# Mutations in a nanobody designed against ribosomal processing cysteine protease Prp

The target is ribosomal processing cysteine protease Prp, from Eubacteriales.

Target sequence: MITVTVFNKNNKIVGVQLEGHAEFGRRGRDIVCSAVSILYINLVNSLENFTDDEKELNGDKKINFQNVILKSMPSDKAELLFQSFLLGITTIEEKYGRKYILILNQEV

Starting nanobody, numbered sequentially along the chain: QVQLQESGGGLVQAGGSLRLSCAASGNIFSTFVNGWYRQAPGKEREFVAGIKRGATNYADSVKGRFTISRDNAKNTVYLQMNSLKPEDTAVYYCAAFDLDTGEDYWGQGTQVTVSS

Co-folded model of the target and the binder:
């Protein structure tokens, strides 16, 4: 299972966090892990290339952990990019089921 | 290696409350996500609530009525169910998901019946 934690402040998304692993017992990547990874990479790249929002990136491959967290409330562009990311995640969840992806919310 | 044991199910009148408990063997707090699922007769098993540390989510049908929580000292996950409705009638399953290994652990389920 992969968890997608959404960090919320004042009804705005200020960050996301990925934890866990969708494939077990296979070397390489399954389709769910690959889809989530590309959505996350695209989110980070889009925030860097299309917004001026200051952000913190953290990661630890040994525990399958990554996050991107804004230092301030999101711009309209950053909010749209987070919503687009979540749309992609919910689309994967609907197609493959909640045994592979669980979305969690945390107020910060 | 992890075993889950549910308790606290039963018969309750509509508008009433129940608290489900899920006792776990072994350490489940560092890399695990805990959840509650339910299955009504003739329906598929559905997500109810999930927790990892301070992060939670709820199915829309239970939001504002149900609360998931975890007691680290007791290695136990709870589902507080308030304002129960007949449509909440189901077998409730506790789950634990090891995010490091990808292993899933399930309880045997506990029946909740809400009468009108």
């Amino acid at each position: 299972m992969i968890t997608v934690t959404v960090f919320n402040k004042n009804n705005k998304i200020v960050g996301v966090q990925l934890e866990g692993h969708a494939e077990f017992g296979r070397r390489g990547r399954d389709i769910v892990c690959s889809a989530v990874s590309i959505l996350y990479i695209n989110l980070v790249n889009s925030l860097e290339n299309f917004t001026d929002d200051e952000k913190e990136l953290n990661g630890d491959k040994k525990i399958n952990f990554q996050n991107v967290i804004l230092k301030s409330m999101p711009s309209d562009k950053a909010e749209l990019l987070f919503q687009s990311f979540l749309l992609g995640i919910t689309t994967i969840e609907e197609k493959y089921g909640r045994k592979y992806i669980l979305i969690l919310n945390q107020e910060v | 290696q992890v075993q889950l044991q549910e308790s606290g199910g039963g018969l309750v009148q509509a508008g009433g409350s129940l608290r489900l408990s899920c006792a776990a063997s072994g350490n489940i707090f560092s890399t695990f996500v805990n959840g509650w699922y339910r299955q009504a007769p003739g329906k598929e098993r559905e997500f109810v609530a999930g927790i990892k540390r301070g992060a939670t989510n709820y199915a829309d049908s239970v939001k504002g009525r149900f609360t998931i929580s975890r007691d680290n000292a007791k290695n136990t996950v709870y589902l507080q169910m308030n304002s129960l409705k007949p449509e909440d009638t189901a077998v409730y399953y506790c789950a634990a998901f090891d995010l490091d290994t990808g292993e899933d652990y399930w309880g045997q389920g506990t029946q909740v019946t809400v009468s009108s």

All structures and effects on binding described here are computed, and none has been measured.

1. The first mutant, made with the starting nanobody as the template, is L99W. In CDR3, L99 rests against the target's M1, T3, E19 and G20, where strands meet loops. The mutant is a much poorer predicted binder, and the template is kept. No reliable binding orientation emerges with tryptophan, which suggests that its rigid double ring is too large for a site that accommodates leucine.

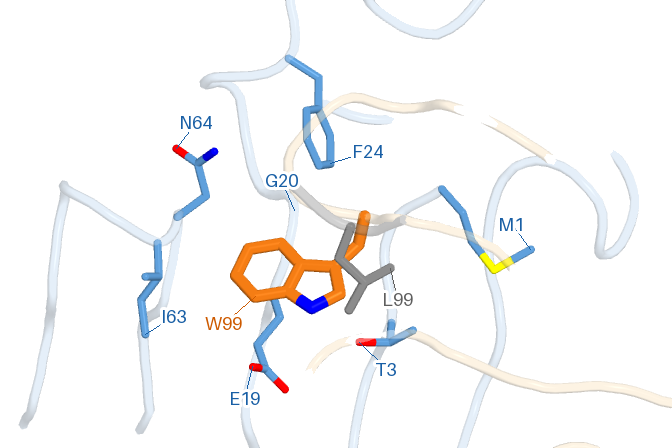
L99W beside target residues M1, T3, E19 and G20, with the old side chain in gray, the new one in orange and the target's residues in blue. Here and below, any dashes link polar atoms that lie close in one sampled model; the text goes by what most predictions agree on, which may be fewer bonds.

2. F97A removes a CDR3 aromatic ring that lies against the target's M1. This gives a much poorer predicted binder, whose position on the target is uncertain. Methionine and aromatic rings make favorable nonpolar partners, and alanine is probably too short to reach. The ring may also help support the shape of CDR3.

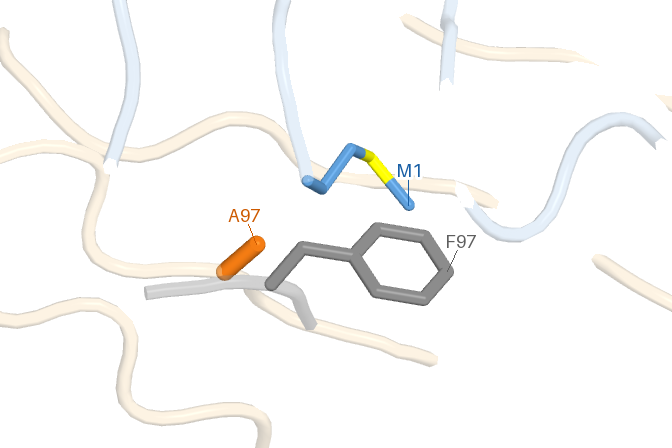
F97A and the target's M1.

3. T56L changes a CDR2 residue whose backbone forms a hydrogen bond with the backbone of N105, in a target strand. The result is a much poorer predicted binder with no well-defined complex. The contact alone does not explain this, since leucine has the same backbone groups. One possibility is that threonine, which favors an extended chain, helps hold the backbone in position for the bond.

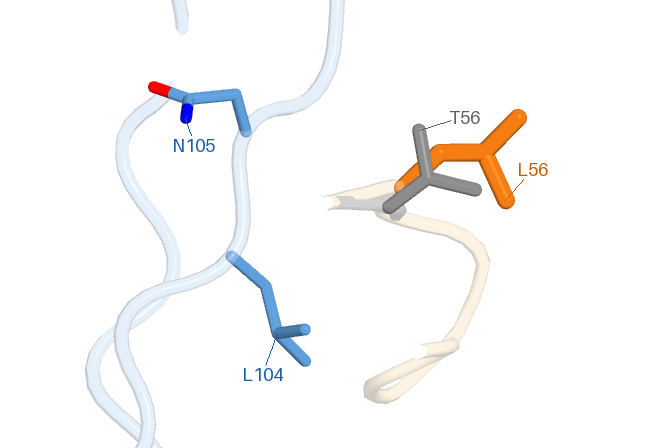
T56L laid onto the template's pose, near target residues L104 and N105.

4. G50R puts a long, charged side chain on a CDR2 glycine that only grazes the target's L102 and L104. The template stays, as the mutant is a much poorer predicted binder and cannot be placed with confidence. Arginine probably finds too little room beside these leucines, and their nonpolar surface would offer nothing to offset the burial of its charge.

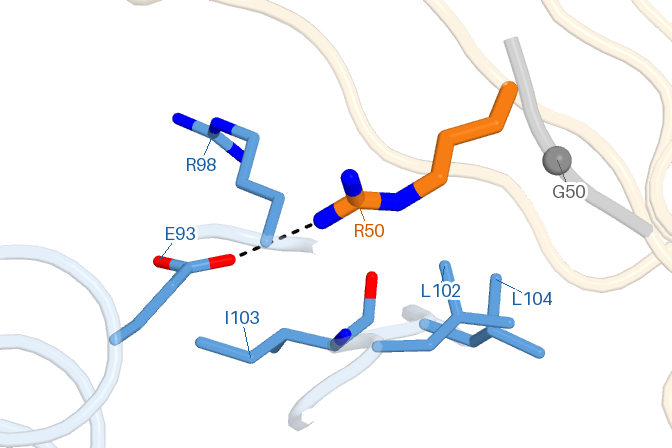
G50R with target residues E93, R98, L102, I103 and L104.

5. G54E alters another CDR2 glycine, this one in marginal contact with the target's N105 and Q106. The mutant is a better predicted binder and becomes the template. E54 lies along Q106 and forms a hydrogen bond with it, while the nanobody's V33 gains contact with the target's M1. The improvement plausibly comes from engaging a polar residue that glycine could hardly reach, as a carboxylate is a good acceptor for a glutamine amide.

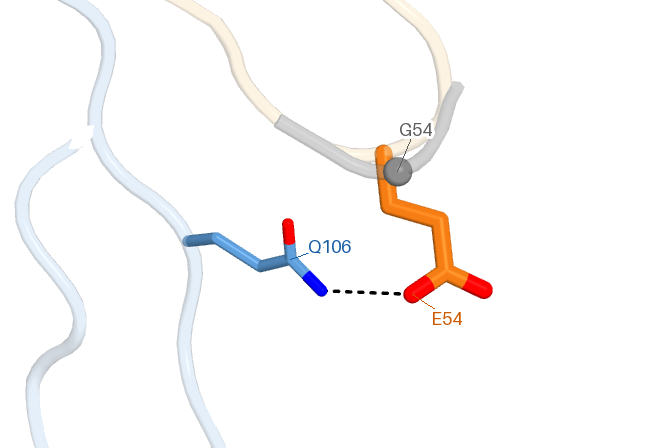
G54E and the target's Q106.

6. A55H+L99Y enlarges both A55, which sits in CDR2 against the target's L104, and L99, the CDR3 contact with the target's M1, T3, E19 and G20. Together they make a much poorer predicted binder, for which no dependable arrangement is found. Either ring could crowd its site. Tyrosine at 99 may share the difficulty seen with tryptophan, but this mutant cannot separate the two mutations.

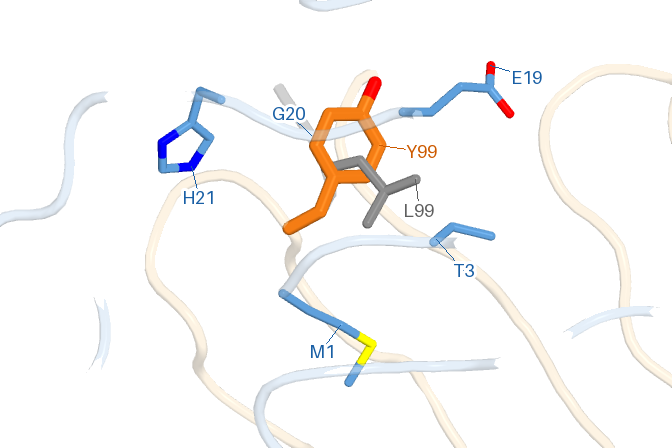
L99Y among target residues M1, T3, E19, G20 and H21.

7. D104K reverses the charge of a nanobody CDR3 residue that lies just within reach of the target's K99. A much poorer predicted binder results, and its binding mode is unresolved. Repulsion between the two lysines is a reasonable explanation, although the original contact is so light that an effect on the conformation of CDR3 is also possible.

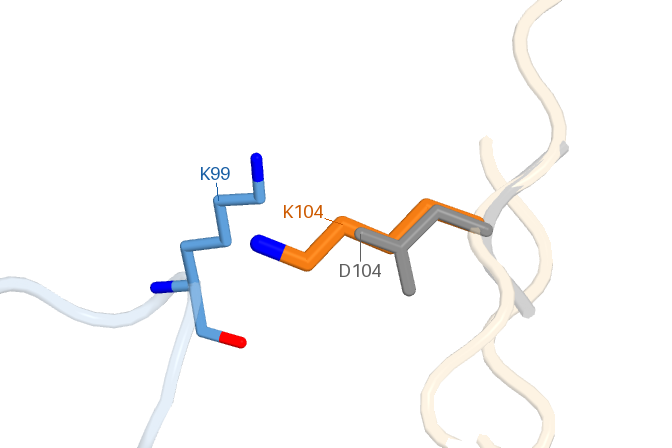
D104K laid onto the template's pose, near the target's K99.

8. In A55I+G102A, the CDR2 alanine against the target's L104 becomes isoleucine, and a CDR3 glycine that brushes the target's H21 gains a methyl group. This mutant is a much poorer predicted binder and does not settle into a credible complex. Isoleucine may be too bulky at 55, or the loop may need the backbone freedom of glycine at 102. The loss cannot be assigned to either alone.

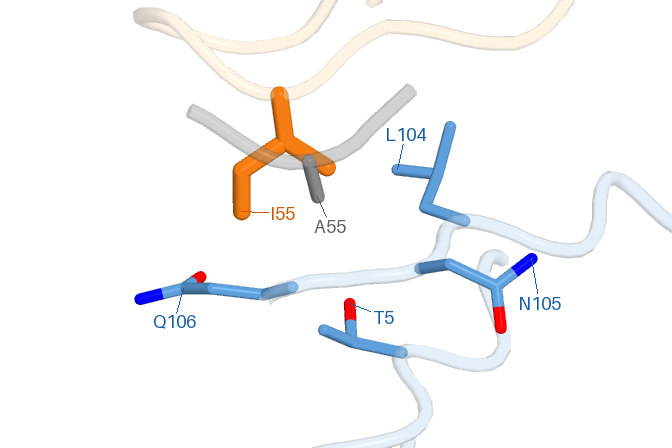
A55I with target residues T5, L104, N105 and Q106.

9. A55V, by itself, makes a smaller addition to the alanine that meets the target's L104. It is a much poorer predicted binder than the template. V55 touches both L104 and Q106 on the target, and the nanobody's K52 also reaches L104. However, E54 loses its hydrogen bond and its packing with Q106, and V33 parts from the target's T3. The branched side chain appears to displace its neighbors, so that the added contact comes at the expense of the existing fit.

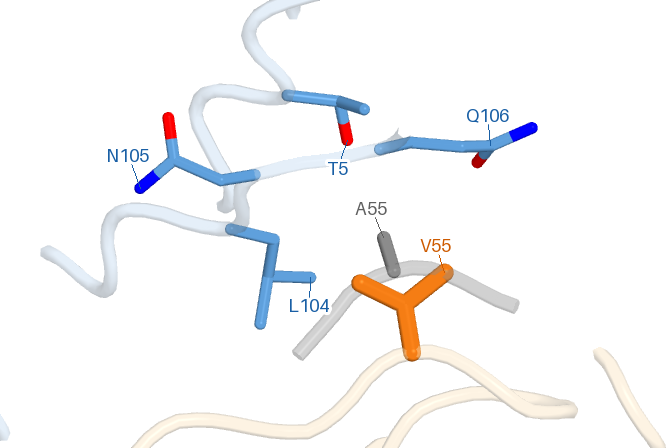
A55V with target residues T5, L104, N105 and Q106.

10. A55G+T56G strips the side chains from adjacent CDR2 residues, the first touching the target's L104 and the second bonded through its backbone to the target's N105. The pair yields a much poorer predicted binder with no trustworthy placement. Loss of the alanine methyl could leave a gap, and consecutive glycines could make the segment too flexible to pair with the target strand. Their separate effects are unknown.

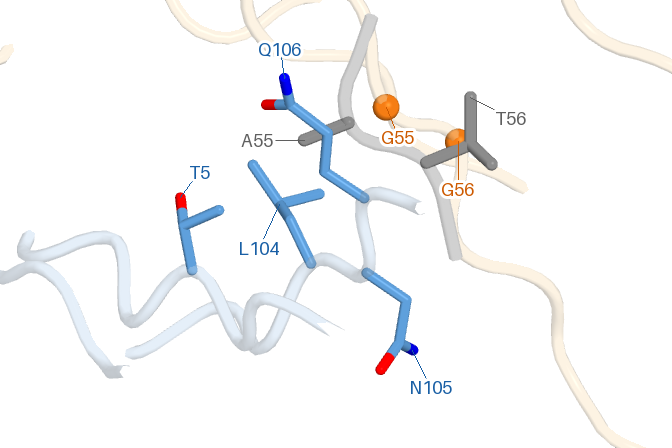
A55G+T56G laid onto the template's pose, beside target residues T5, L104, N105 and Q106.

11. A55T replaces the methyl group facing the target's L104 with a small polar side chain. The mutant is a much poorer predicted binder, and its orientation on the target remains in doubt. Threonine branches at the beta carbon as valine does, so the similar outcomes point more toward a problem of size and shape than one of polarity.

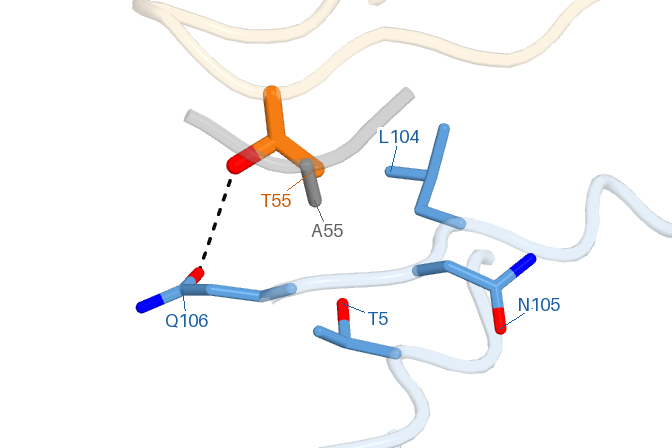
A55T with target residues T5, L104, N105 and Q106.

12. L99F introduces a plain aromatic ring in place of the CDR3 leucine that contacts the target's M1, T3, E19 and G20. This is a poorer predicted binder, and L99 is retained. F99 keeps M1, E19 and G20 but loses T3, while the nanobody's K52 gains contact with the target's L104. A flat ring seems to match this surface less well than leucine does, with the larger tryptophan fitting worse still.

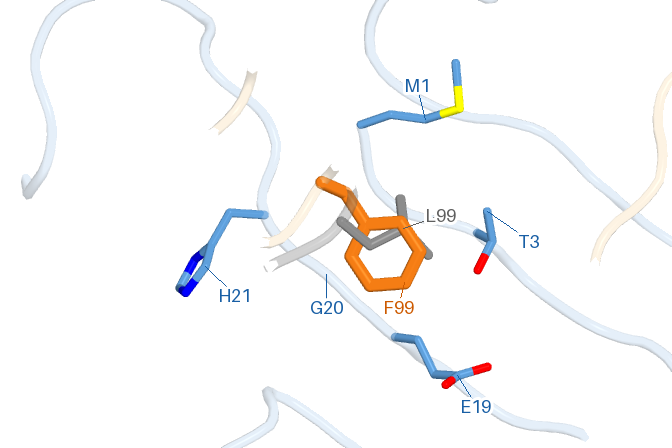
L99F among target residues M1, T3, E19, G20 and H21.

13. K52L exchanges a CDR2 lysine, which forms a salt bridge with the target's E19, for a nonpolar residue. The mutant is a much better predicted binder and is taken as the new template, with E54 carried forward. L52 nestles against the target's T3 and L104, and the nanobody's V33 gives up its own contact with T3. Covering this largely nonpolar strand surface is probably worth more than the ion pair, whose benefit is offset by the cost of removing water from the charges.

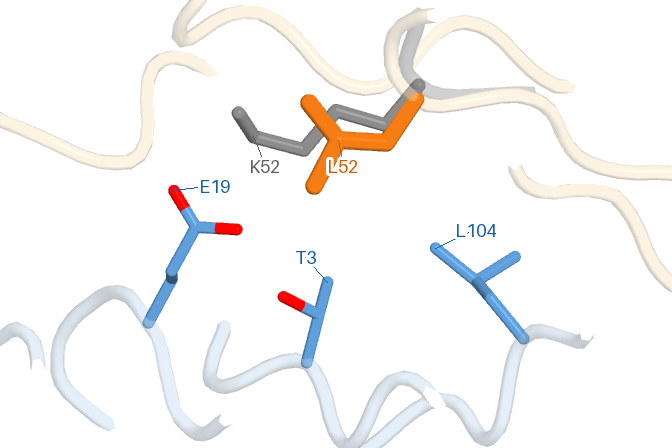
K52L with target residues T3, E19 and L104.

14. L52F enlarges the newly introduced leucine that lies on the target's T3 and L104. The change produces a much poorer predicted binder, so L52 stays. F52 still touches both residues and extends to the target's E19, so lost contacts do not account for the result. The ring may fit awkwardly or shield the E19 carboxylate from water. Hydrophobicity alone is evidently not enough at this position.

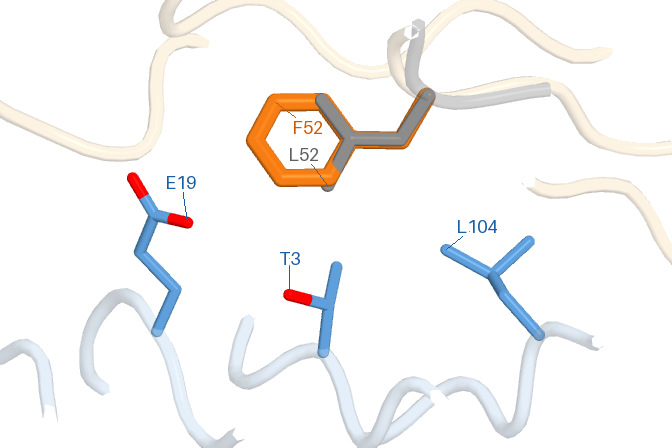
L52F with target residues T3, E19 and L104.

15. N57G+D104E combines mutations in CDR2 and CDR3. In the template, N57 lies against the target's I103 and L104 and forms a hydrogen bond to the I103 backbone, and the nanobody's D104 now makes a salt bridge with the target's K99. The double mutant is a better predicted binder, and both mutations pass into the template. G57 only skims the target's I103 and L104, the nanobody's E104 has no lasting partner on the target, and framework residue Y37 loses a hydrogen bond to the backbone of the target's R98. These losses do not explain the improvement. Glycine might relieve strain in CDR2, but neither mutation is tested alone.

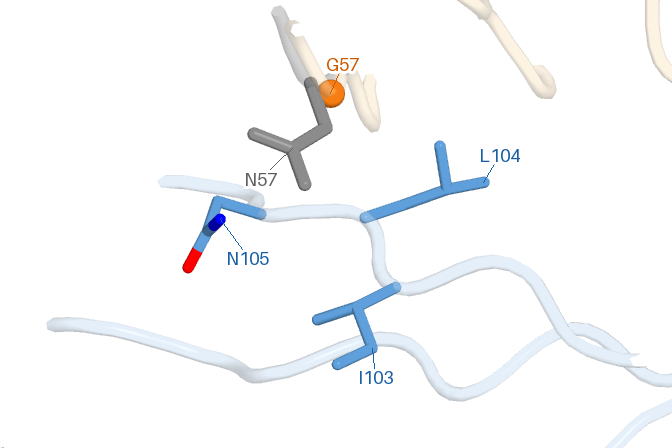
N57G beside target residues I103, L104 and N105.

16. V33M lengthens a CDR1 side chain that touches the target's M1. The mutant is neither a better nor a poorer predicted binder to any clear degree, and the template keeps V33. M33 reaches the target's T3 and L102 as well as M1, but the nanobody's L99 loses its contact with M1. The gains and the loss may roughly cancel, as neighboring side chains compete for the same surface.

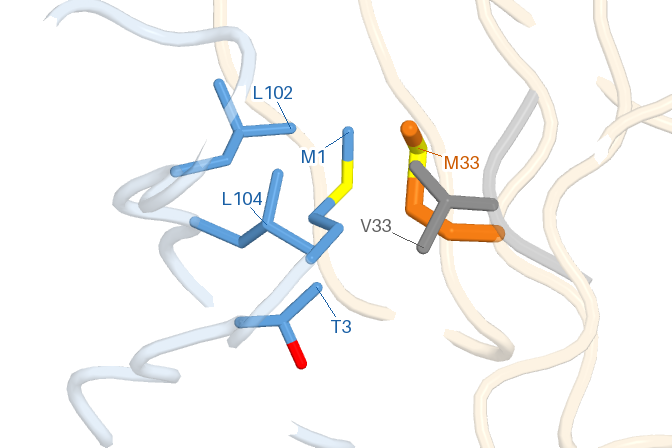
V33M with target residues M1, T3, L102 and L104.

17. A55T is made again, now in the template carrying L52, E54, G57 and E104, where A55 still meets the target's L104. Here too it is a much poorer predicted binder, and the alanine is kept. T55 contacts the target's L104, N105 and Q106 and forms a hydrogen bond with Q106, while E54 no longer lies against that glutamine. As with valine, the branched residue seems to intrude on its neighbor, and the new bond does not appear to compensate.

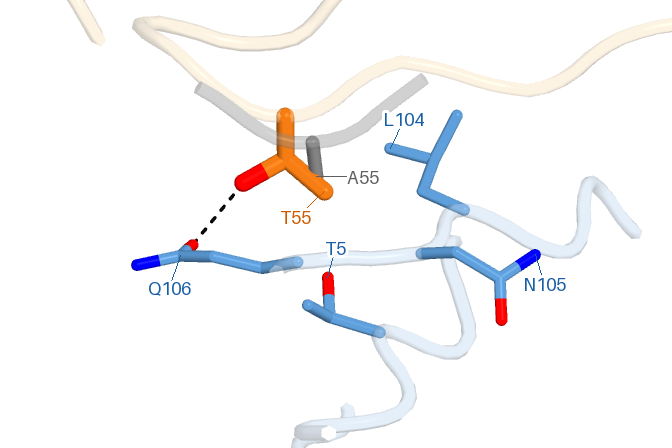
A55T in the updated template, with target residues T5, L104, N105 and Q106.

The best design is mutant 15, which differs from the starting nanobody by K52L+G54E+N57G+D104E. It is a much better predicted binder than the start, and its interface is modelled with confidence.

Final sequence: QVQLQESGGGLVQAGGSLRLSCAASGNIFSTFVNGWYRQAPGKEREFVAGILREATGYADSVKGRFTISRDNAKNTVYLQMNSLKPEDTAVYYCAAFDLDTGEEYWGQGTQVTVSS

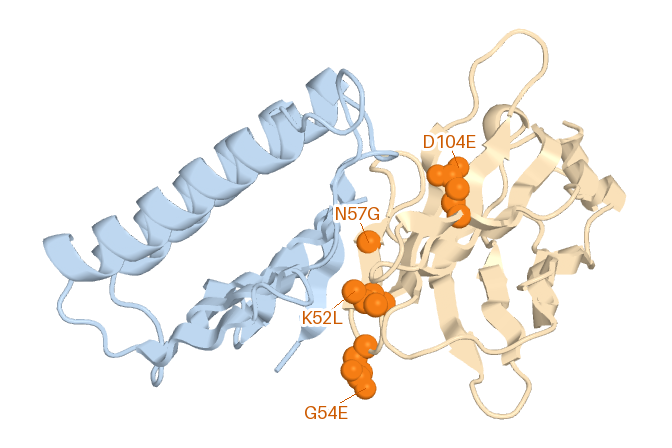
The final complex, with the target in pale blue, the nanobody in pale orange and the side chains that differ from the start as orange spheres.

The predictions favor a binder that covers the target's strand surface with closely fitted nonpolar side chains. Leucine is the preferred residue at nanobody position 52, against the target's T3 and L104, and at position 99, against its M1, T3, E19 and G20. The target's M1 is also covered by F97, whose ring appears necessary, and by V33, where methionine brings no advantage. Framework residue F47, which is never varied, rests on the target's R98 and L102.

Along the target strand from L104 to Q106, the predictions favor alanine at nanobody position 55, threonine at 56 with its backbone bonded to N105, and glutamate at 54 lying against Q106. The target's E19 forms a salt bridge with the nanobody's R53 in the final model, so it has a charged partner even without K52. The nanobody's G57 and E104 are supported only as a pair.

The changes to avoid, on these predictions, are aromatic rings at nanobody positions 52 and 99, branched side chains at 55, leucine at 56, arginine in place of G50, lysine at 104 and removal of the F97 ring. Additional contacts or hydrogen bonds do not by themselves make a better predicted binder, particularly when they displace a neighbor that already fits.